# Fitting a nanobody to a tail fiber assembly protein

The target is a tail fiber assembly protein from Enterobacteriaceae, possibly a single domain of it. The site is mostly helical, with a short loop, and mixes hydrophobic and acidic side chains.

Target sequence: MKYYFLDGAFYIDGLNNHIPDNAIEISSDEYHRLFDGQANGKIISAGNDGHPVLQEPIGLTREEEVARGEQKKQSLIDSAMQSISVLQMKLLAGRMLTDAETTRLNAVLDYIDAVQVIDTSTAPDINWPDFPVV

Starting nanobody: QVQLQESGGGLVQAGGSLRLSCAASGRTDGIRLMAWFRQTPGKEREFVAAIYMRVGFTLYADSVKGRLTISRGNAKNTVSLQMNVLKPDDTAVYYCAALSKDQSGNYGYWGQGTQVTVSS

The two are predicted to dock like this:
């Protein structure tokens, strides 16, 4: 069987109804080698000369993974601080919190403390604590 | 029990600077927030600045924003109040306060205060 490649698509003479005129003929050995690579998690793309090549999947660098972890850390802290903003205003005004408000304030501050000390250099394997439901 | 000790008050000319310090001692591992308040005779105590001791988030009264800076000190469980461009209206007794996890609902620990006097 004859095999052809154009722009990420494969064609087989005798199986496909139409093969583009500018498709590149590839050997049976190269066809099977490319699909063995794909089965092992690589991607098939067009090279600079139009021939098919195997590439590693696009993923985040380690630096990008750590930066995403830091961004999530800050987002969790900011959201938690916002969730107690009314309690902060009461404290600044010198007003008493209720027992329920005090319980919630302490739970949220404990959560913020736990998030703050998380080591993001272990990204993406980070265990974020759950936000308190009180 | 937590004890708070203020220091750094005194007399200064208008436009001058002072740095106040507050050190917490005793059972300090539950302290969440430390703050500065001030009071002039015949007036209610007013909030000046606060800092969340672990995350470093700061809050300021509008009247002092941009002139006063709260920060954590070099020693554990200390805070400083850097006071710049002082005005006669800043004359007051300055109190350090702490909110601890073992307190219900308000600043439960207070220092004895330090006098700041700004002359014209």
């Amino acid at each position: 069987m004859k095999y052809y490649f154009l722009d990420g698509a494969f064609y087989i003479d005798g199986l496909n109804n139409h093969i583009p005129d500018n498709a590149i003929e590839i050997s049976s050995d190269e066809y099977h080698r490319l699909f063995d690579g794909q089965a092992n998690g690589k991607i098939i793309s067009a090279g600079n000369d139009g021939h098919p090549v195997l590439q590693e999947p696009i993923g985040l660098t380690r630096e990008e993974e750590v930066a995403r972890g830091e961004q999530k850390k800050q987002s969790l802290i900011d959201s938690a601080m916002q969730s107690i903003s009314v309690l902060q205003m009461k404290l600044l005004a010198g007003r008493m919190l209720t027992d329920a408000e005090t319980t919630r304030l302490n739970a949220v501050l404990d959560y913020i403390d736990a998030v703050q000390v998380i080591d993001t250099s272990t990204a993406p394997d980070i265990n974020w604590p759950d936000f308190p439901v009180v | 029990q937590v004890q708070l000790q203020e220091s750094g008050g005194g007399l200064v000319q208008a436009g001058g600077s002072l740095r106040l310090s507050c050190a917490a001692s005793g059972r300090t591992d539950g302290i969440r927030l430390m703050a500065w308040f001030r009071q002039t005779p015949g007036k209610e105590r007013e909030f000046v600045a606060a800092i969340y001791m672990r995350v470093g988030f700061t809050l300021y009264a509008d009247s002092v924003k941009g002139r006063l800076t709260i920060s954590r000190g070099n020693a554990k469980n200390t805070v400083s109040l850097q006071m710049n461009v002082l005005k006669p209206d800043d004359t007051a007794v300055y109190y350090c306060a702490a909110l601890s996890k073992d307190q219900s609902g308000n600043y439960g620990y207070w220092g004895q205060g330090t006098q700041v006097t700004v002359s014209s």

Numbering is sequential along each chain, not by an antibody scheme. Structures and outcomes alike come from computation, not laboratory assays. Each variant is built on and compared with the baseline, the best design so far. Substitutions are always in the binder.

## CDR2 and the helix around target Met81

Problem: Tyr52 in CDR2 packs against target Met81, Gln88 and Leu109 and hydrogen-bonds to Gln88. What does Tyr52→Glu do?

Solution: Predicted affinity falls sharply, and no reliable pose emerges. Glutamate probably cannot replace the ring's broad contact, and it brings charge to a largely hydrophobic patch.

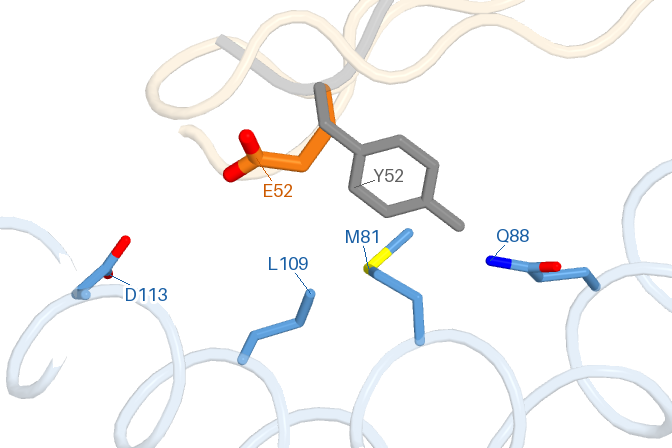
Tyr52→Glu near target Met81, Gln88 and Leu109, with the old side chain gray, the new one orange and target residues blue. The close-ups each come from a single predicted structure, whose polar contacts are dashed; the text follows the consensus of the predictions, so the two can differ.

Problem: Phe57, also in CDR2, rests on target Met81. How does Phe57→Lys fare?

Solution: The modelled interaction gets stronger, and this variant becomes the baseline. Lysine keeps the Met81 contact and adds a salt bridge to target Asp78. Its hydrocarbon stem likely stands in for the ring while its charged tip reaches the acid.

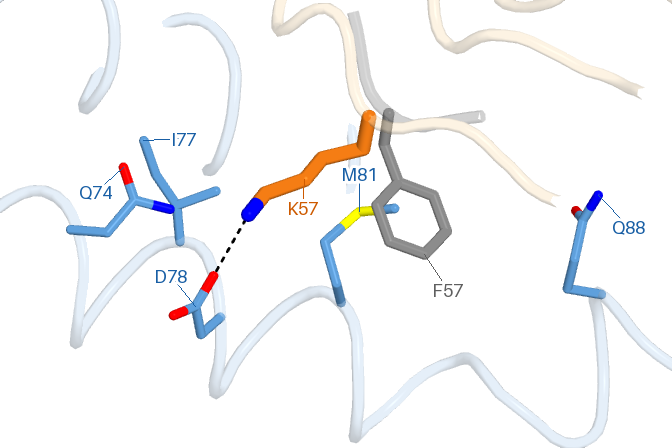
Phe57→Lys near target Asp78 and Met81.

## CDR3, CDR1 and the helix around target Leu109

Problem: Ser104 in CDR3 hydrogen-bonds to target Asp99. What follows from Ser104→Ala?

Solution: The substitution is predicted to be harmless but no improvement, so serine stays. Alanine loses the bond and only grazes target Met96, suggesting that the bond contributes little.

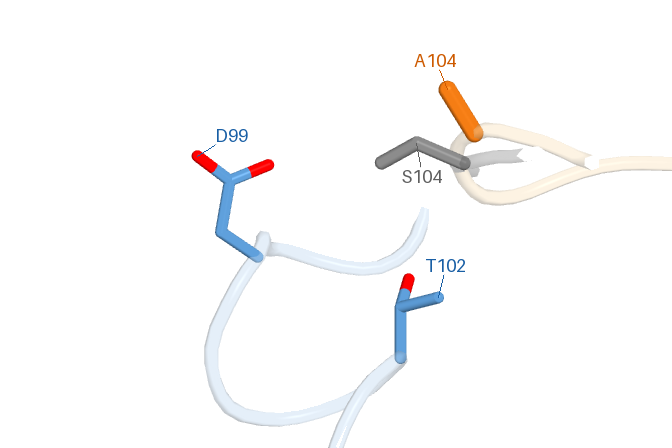
Ser104→Ala near target Asp99 and Thr102.

Problem: Arg32 in CDR1 forms salt bridges with target Asp110 and Asp113, packs against target Leu109, and hydrogen-bonds to that leucine's backbone and to target Asn106. What about Arg32→Glu?

Solution: Computed binding goes far down, with no dependable pose. Glutamate cannot donate those hydrogen bonds and is probably repelled by the aspartates.

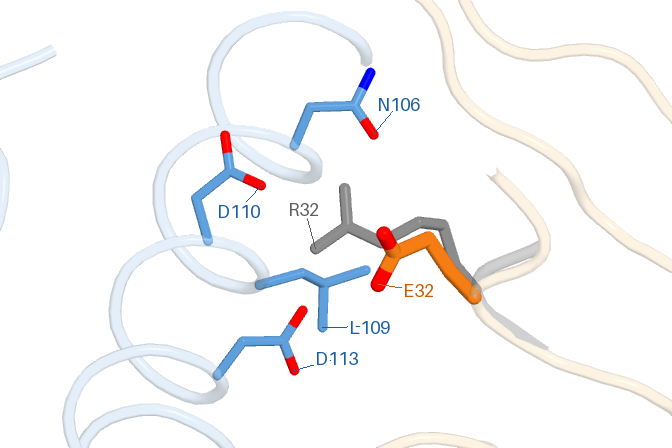
Arg32→Glu, drawn on the baseline's pose, near target Leu109, Asp110 and Asp113.

Problem: Leu99 in CDR3 lightly brushes target Leu91 and Leu105. What is the effect of Leu99→Pro?

Solution: It is predicted to be very harmful, leaving the pose uncertain. Such faint contacts hardly explain the loss. Proline may instead distort the backbone at the base of CDR3.

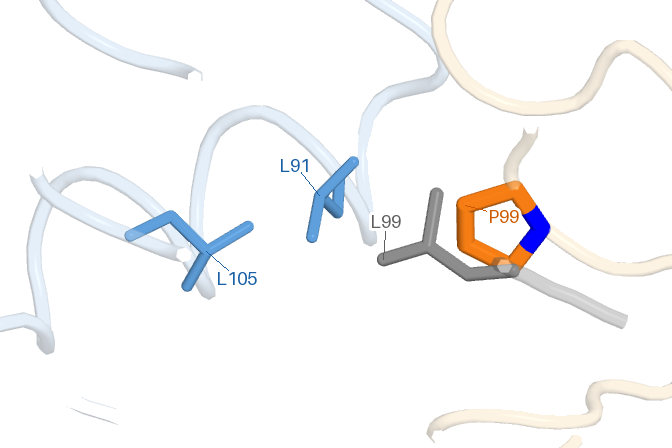
Leu99→Pro near target Leu91 and Leu105.

Problem: Arg32 still engages target Asn106, Leu109, Asp110 and Asp113. How does Arg32→Val compare?

Solution: The modelled interaction gets much weaker, and the binder cannot be placed reliably. Valine is short and has no polar group, so it presumably gives up the bonds to the aspartates.

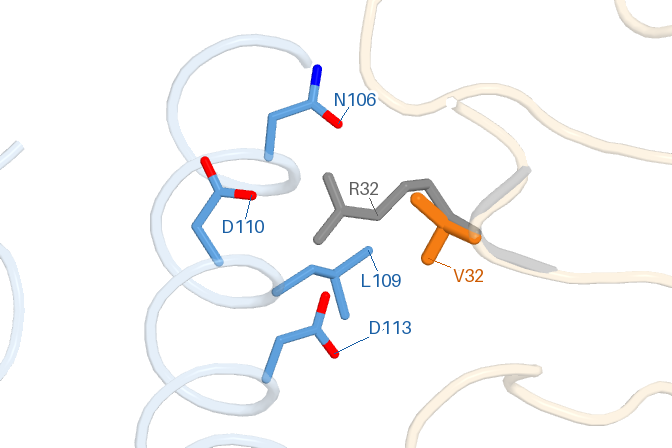
Arg32→Val, drawn on the baseline's pose, near target Asn106, Leu109 and Asp110.

Problem: Ser104 retains its hydrogen bond to target Asp99. What does Ser104→Asp do?

Solution: Predicted affinity falls steeply. The new residue's backbone bonds to target Thr102, and binder Arg54 gains a salt bridge to target Asp113. However, binder Gly105 and Asn106 lose backbone partners at target Leu97 and Gly94, and binder Val55 leaves target Ile112. Since alanine is tolerated, the likely cause is repulsion from target Asp99 unsettling CDR3.

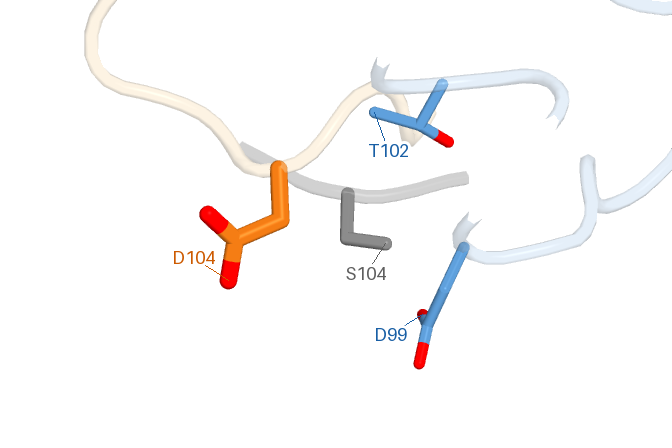
Ser104→Asp near target Asp99 and Thr102.

## The target's loop and acidic patch

Problem: Binder Asn106 in CDR3 now packs against target Leu91 and hydrogen-bonds to the backbone of target Gly94 and Arg95. What comes of Asn106→Arg?

Solution: Computed binding goes up, giving a new baseline. Arginine trades those contacts for packing against target Met96. Binder Phe37 and Leu99 settle against target Leu92 and Leu91, and binder Ser104 bonds to target Asn106. Meanwhile, binder Arg32 loses its bond to the target's backbone, and binder Arg54 and Val55 lose some packing. The gain may reflect a better overall seating on the hydrophobic surface.

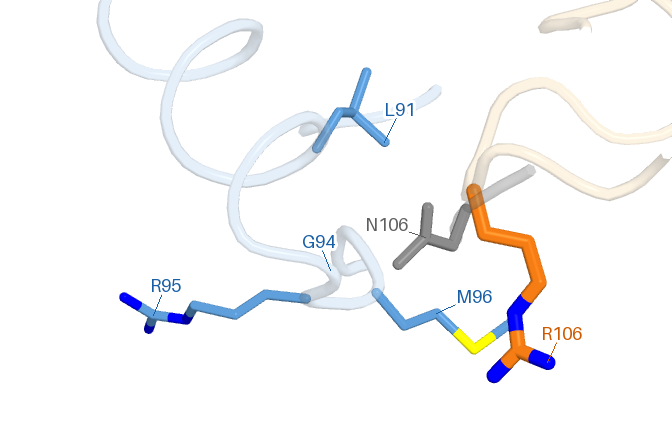
Asn106→Arg near target Leu91, Gly94, Arg95 and Met96.

Problem: In this baseline, Arg32 keeps its salt bridges to target Asp110 and Asp113 and its contacts with target Asn106 and Leu109. How does Arg32→Ser fare?

Solution: The modelled interaction is far weaker, with no trustworthy pose. Serine can donate a hydrogen bond but is probably too short to reach the aspartates or cover Leu109.

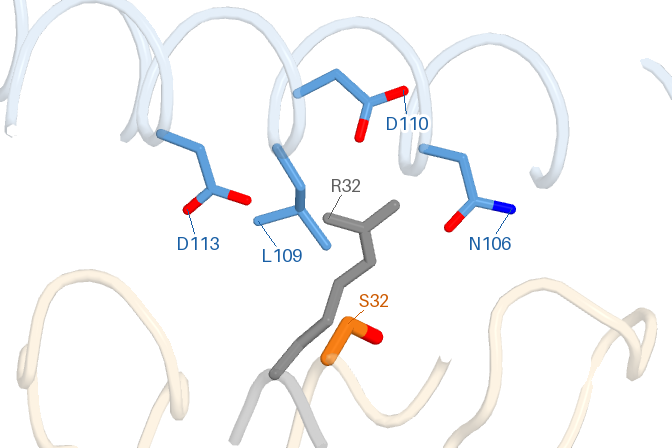
Arg32→Ser near target Leu109, Asp110 and Asp113.

Problem: With Arg32 making those same contacts, what does Arg32→Thr do?

Solution: Predicted affinity falls a long way, and the pose is again unresolved. Threonine's extra methyl adds no reach, so it likely shares serine's limitation.

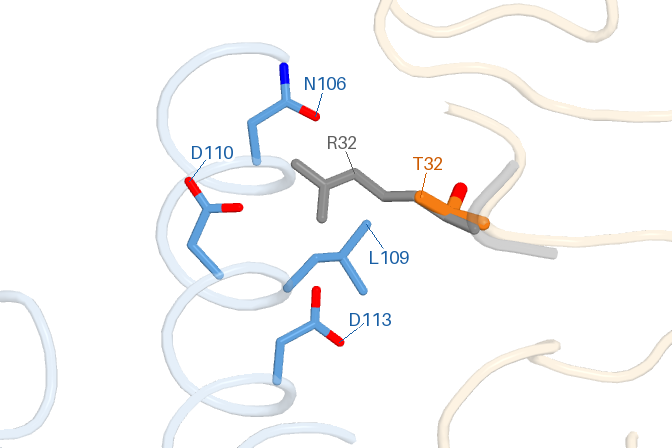
Arg32→Thr near target Asn106, Leu109 and Asp110.

## CDR2 and CDR3 across the helices

Problem: Arg54 in CDR2 now only skims target Asp113 and Gln116, while Tyr107 in CDR3 lies against target Leu91 and Leu92. What happens with Arg54→Gln plus Tyr107→Gly?

Solution: The pair is predicted to be very harmful, and no convincing pose forms. Removing the ring probably uncovers both leucines and loosens CDR3. The lost positive charge could also matter, and neither substitution is tested alone.

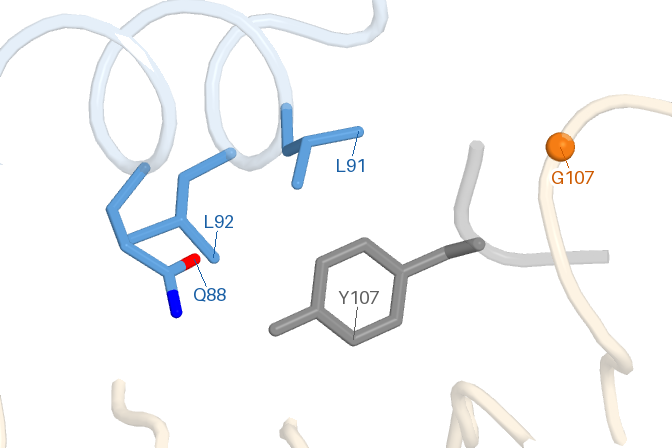
Tyr107→Gly, drawn on the baseline's pose, near target Leu91 and Leu92.

Problem: Tyr52 packs against target Met81 and Leu109 and bonds to target Gln88, while Ser104 bonds to target Asn106. What do Tyr52→Ile and Ser104→Met do together?

Solution: Computed binding goes down heavily, without a settled pose. Isoleucine lacks the tyrosine's reach and hydroxyl, and methionine may crowd a small space. Either could be responsible.

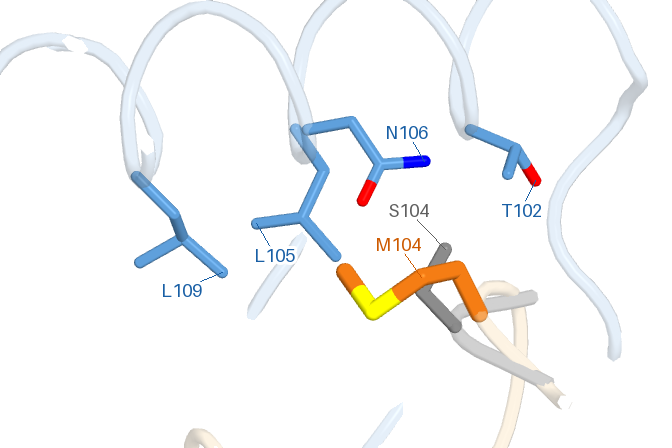
Ser104→Met near target Thr102, Leu105 and Asn106.

## CDR1 and CDR3 between target Gln88 and Asp113

Problem: Arg32 contacts target Asn106, Leu109, Asp110 and Asp113, whereas Lys101 in CDR3 has no consistent partner. What is the result of Arg32→Tyr with Lys101→Arg?

Solution: Predicted affinity rises, and both substitutions enter the baseline. Tyr32 packs against target Leu109 and Asp110 and hydrogen-bonds to the latter, while Arg101 forms a salt bridge to the same aspartate. Binder Arg54 and Val55 gain packing with target Asp113 and Ile77. The new residues seem to divide the old arginine's work, though their separate contributions are unknown.

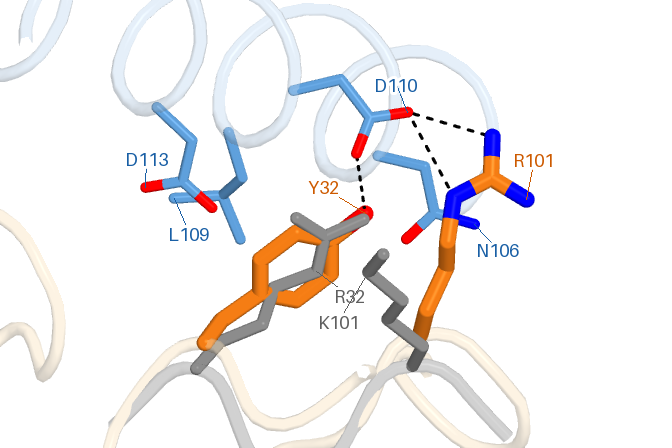
Arg32→Tyr and Lys101→Arg near target Leu109, Asp110 and Asp113.

Problem: Tyr32 lies against target Leu109 and Asp110 and bonds to Asp110. What does Tyr32→Phe do?

Solution: The modelled interaction gets much weaker. The ring now touches target Gln88 and Leu109, and the pose shifts. New packing appears, but binder Phe47 moves from target Leu92 to Met89, and binder Ser104 and Gly105 lose their hydrogen bonds to the target. Only a hydroxyl is removed, so its bond to Asp110 probably holds the binder in register.

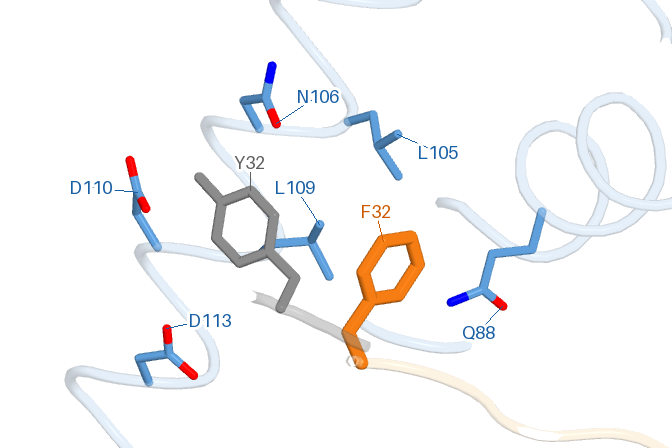
Tyr32→Phe near target Gln88, Leu109 and Asp110.

Problem: Leu33 in CDR1 makes faint contact with target Gln88 and Leu109, and Leu99 packs against target Leu91. How do Leu33→Arg and Leu99→Tyr fare together?

Solution: Computed binding goes far down, and no reliable pose remains. Both replacements are larger and more polar, so either may fit poorly among the target's leucines.

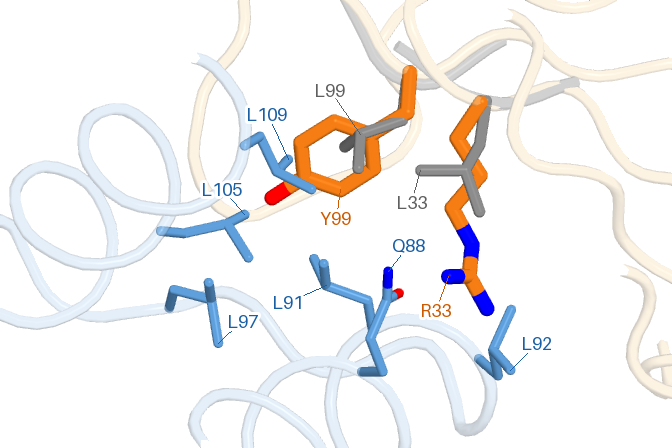
Leu33→Arg and Leu99→Tyr, drawn on the baseline's pose, near target Gln88, Leu91 and Leu109.

Problem: Leu99 sits against target Leu91, and Ser104 bonds to target Asn106. What follows from Leu99→Phe with Ser104→Gln?

Solution: Together they are predicted to be very harmful. Phe99 still touches target Leu91, but Gln104 finds no lasting partner and the pose moves. Binder Tyr32 loses target Asp110 and binder Tyr52 loses target Leu109, although binder Arg101 gains contacts with target Leu109 and Asp113. Extra bulk at either position may push the binder out of place.

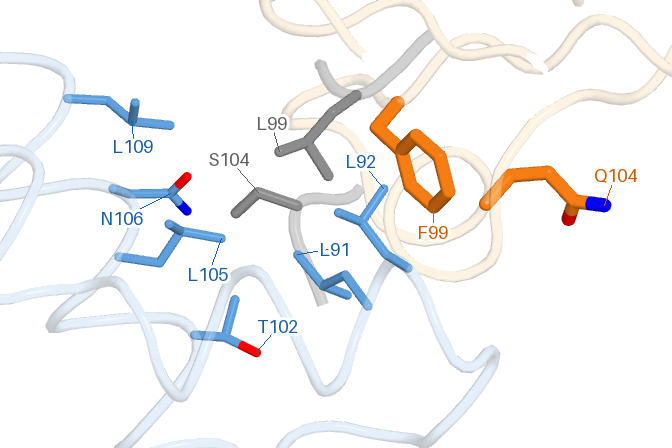
Leu99→Phe and Ser104→Gln near target Leu91, Thr102 and Asn106.

## The whole interface

The best design carries Arg32→Tyr, Phe57→Lys, Lys101→Arg and Asn106→Arg. Its predicted binding is far stronger than the starting nanobody's, and its interface is modelled with confidence.

Final sequence: QVQLQESGGGLVQAGGSLRLSCAASGRTDGIYLMAWFRQTPGKEREFVAAIYMRVGKTLYADSVKGRLTISRGNAKNTVSLQMNVLKPDDTAVYYCAALSRDQSGRYGYWGQGTQVTVSS

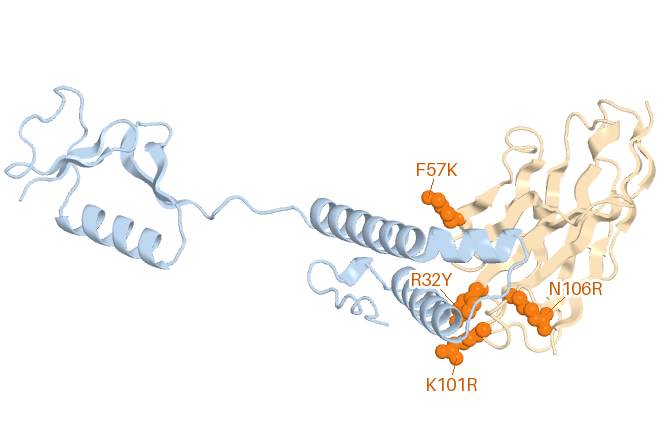
The final complex, with the target pale blue, the binder pale orange and side chains that differ from the start as orange spheres.

The predictions favor positive charge opposite the target's acids: binder Lys57 at Asp78, Arg101 at Asp110 and Arg54 at Asp113. Binder position 32 appears to need a long side chain that covers target Leu109 and donates a hydrogen bond to target Asp110, as arginine does, or tyrosine alongside Arg101.

They also favor broad cover of the hydrophobic surface. Binder Tyr52 spans target Met81 and Leu109 while bonding to Gln88. Binder Phe37, Phe47, Leu99 and Tyr107 cover target Leu91 and Leu92, and binder Arg106 lies against target Met96. A small residue suits binder position 104, next to the backbone bond between binder Gly105 and target Leu97.

In the binder, the predictions argue against acids at 32, 52 and 104, short side chains or phenylalanine at 32, and proline at 99. Extra bulk at 33, 99 or 104 and loss of the ring at 107 also look unfavorable, though that evidence comes only from paired substitutions.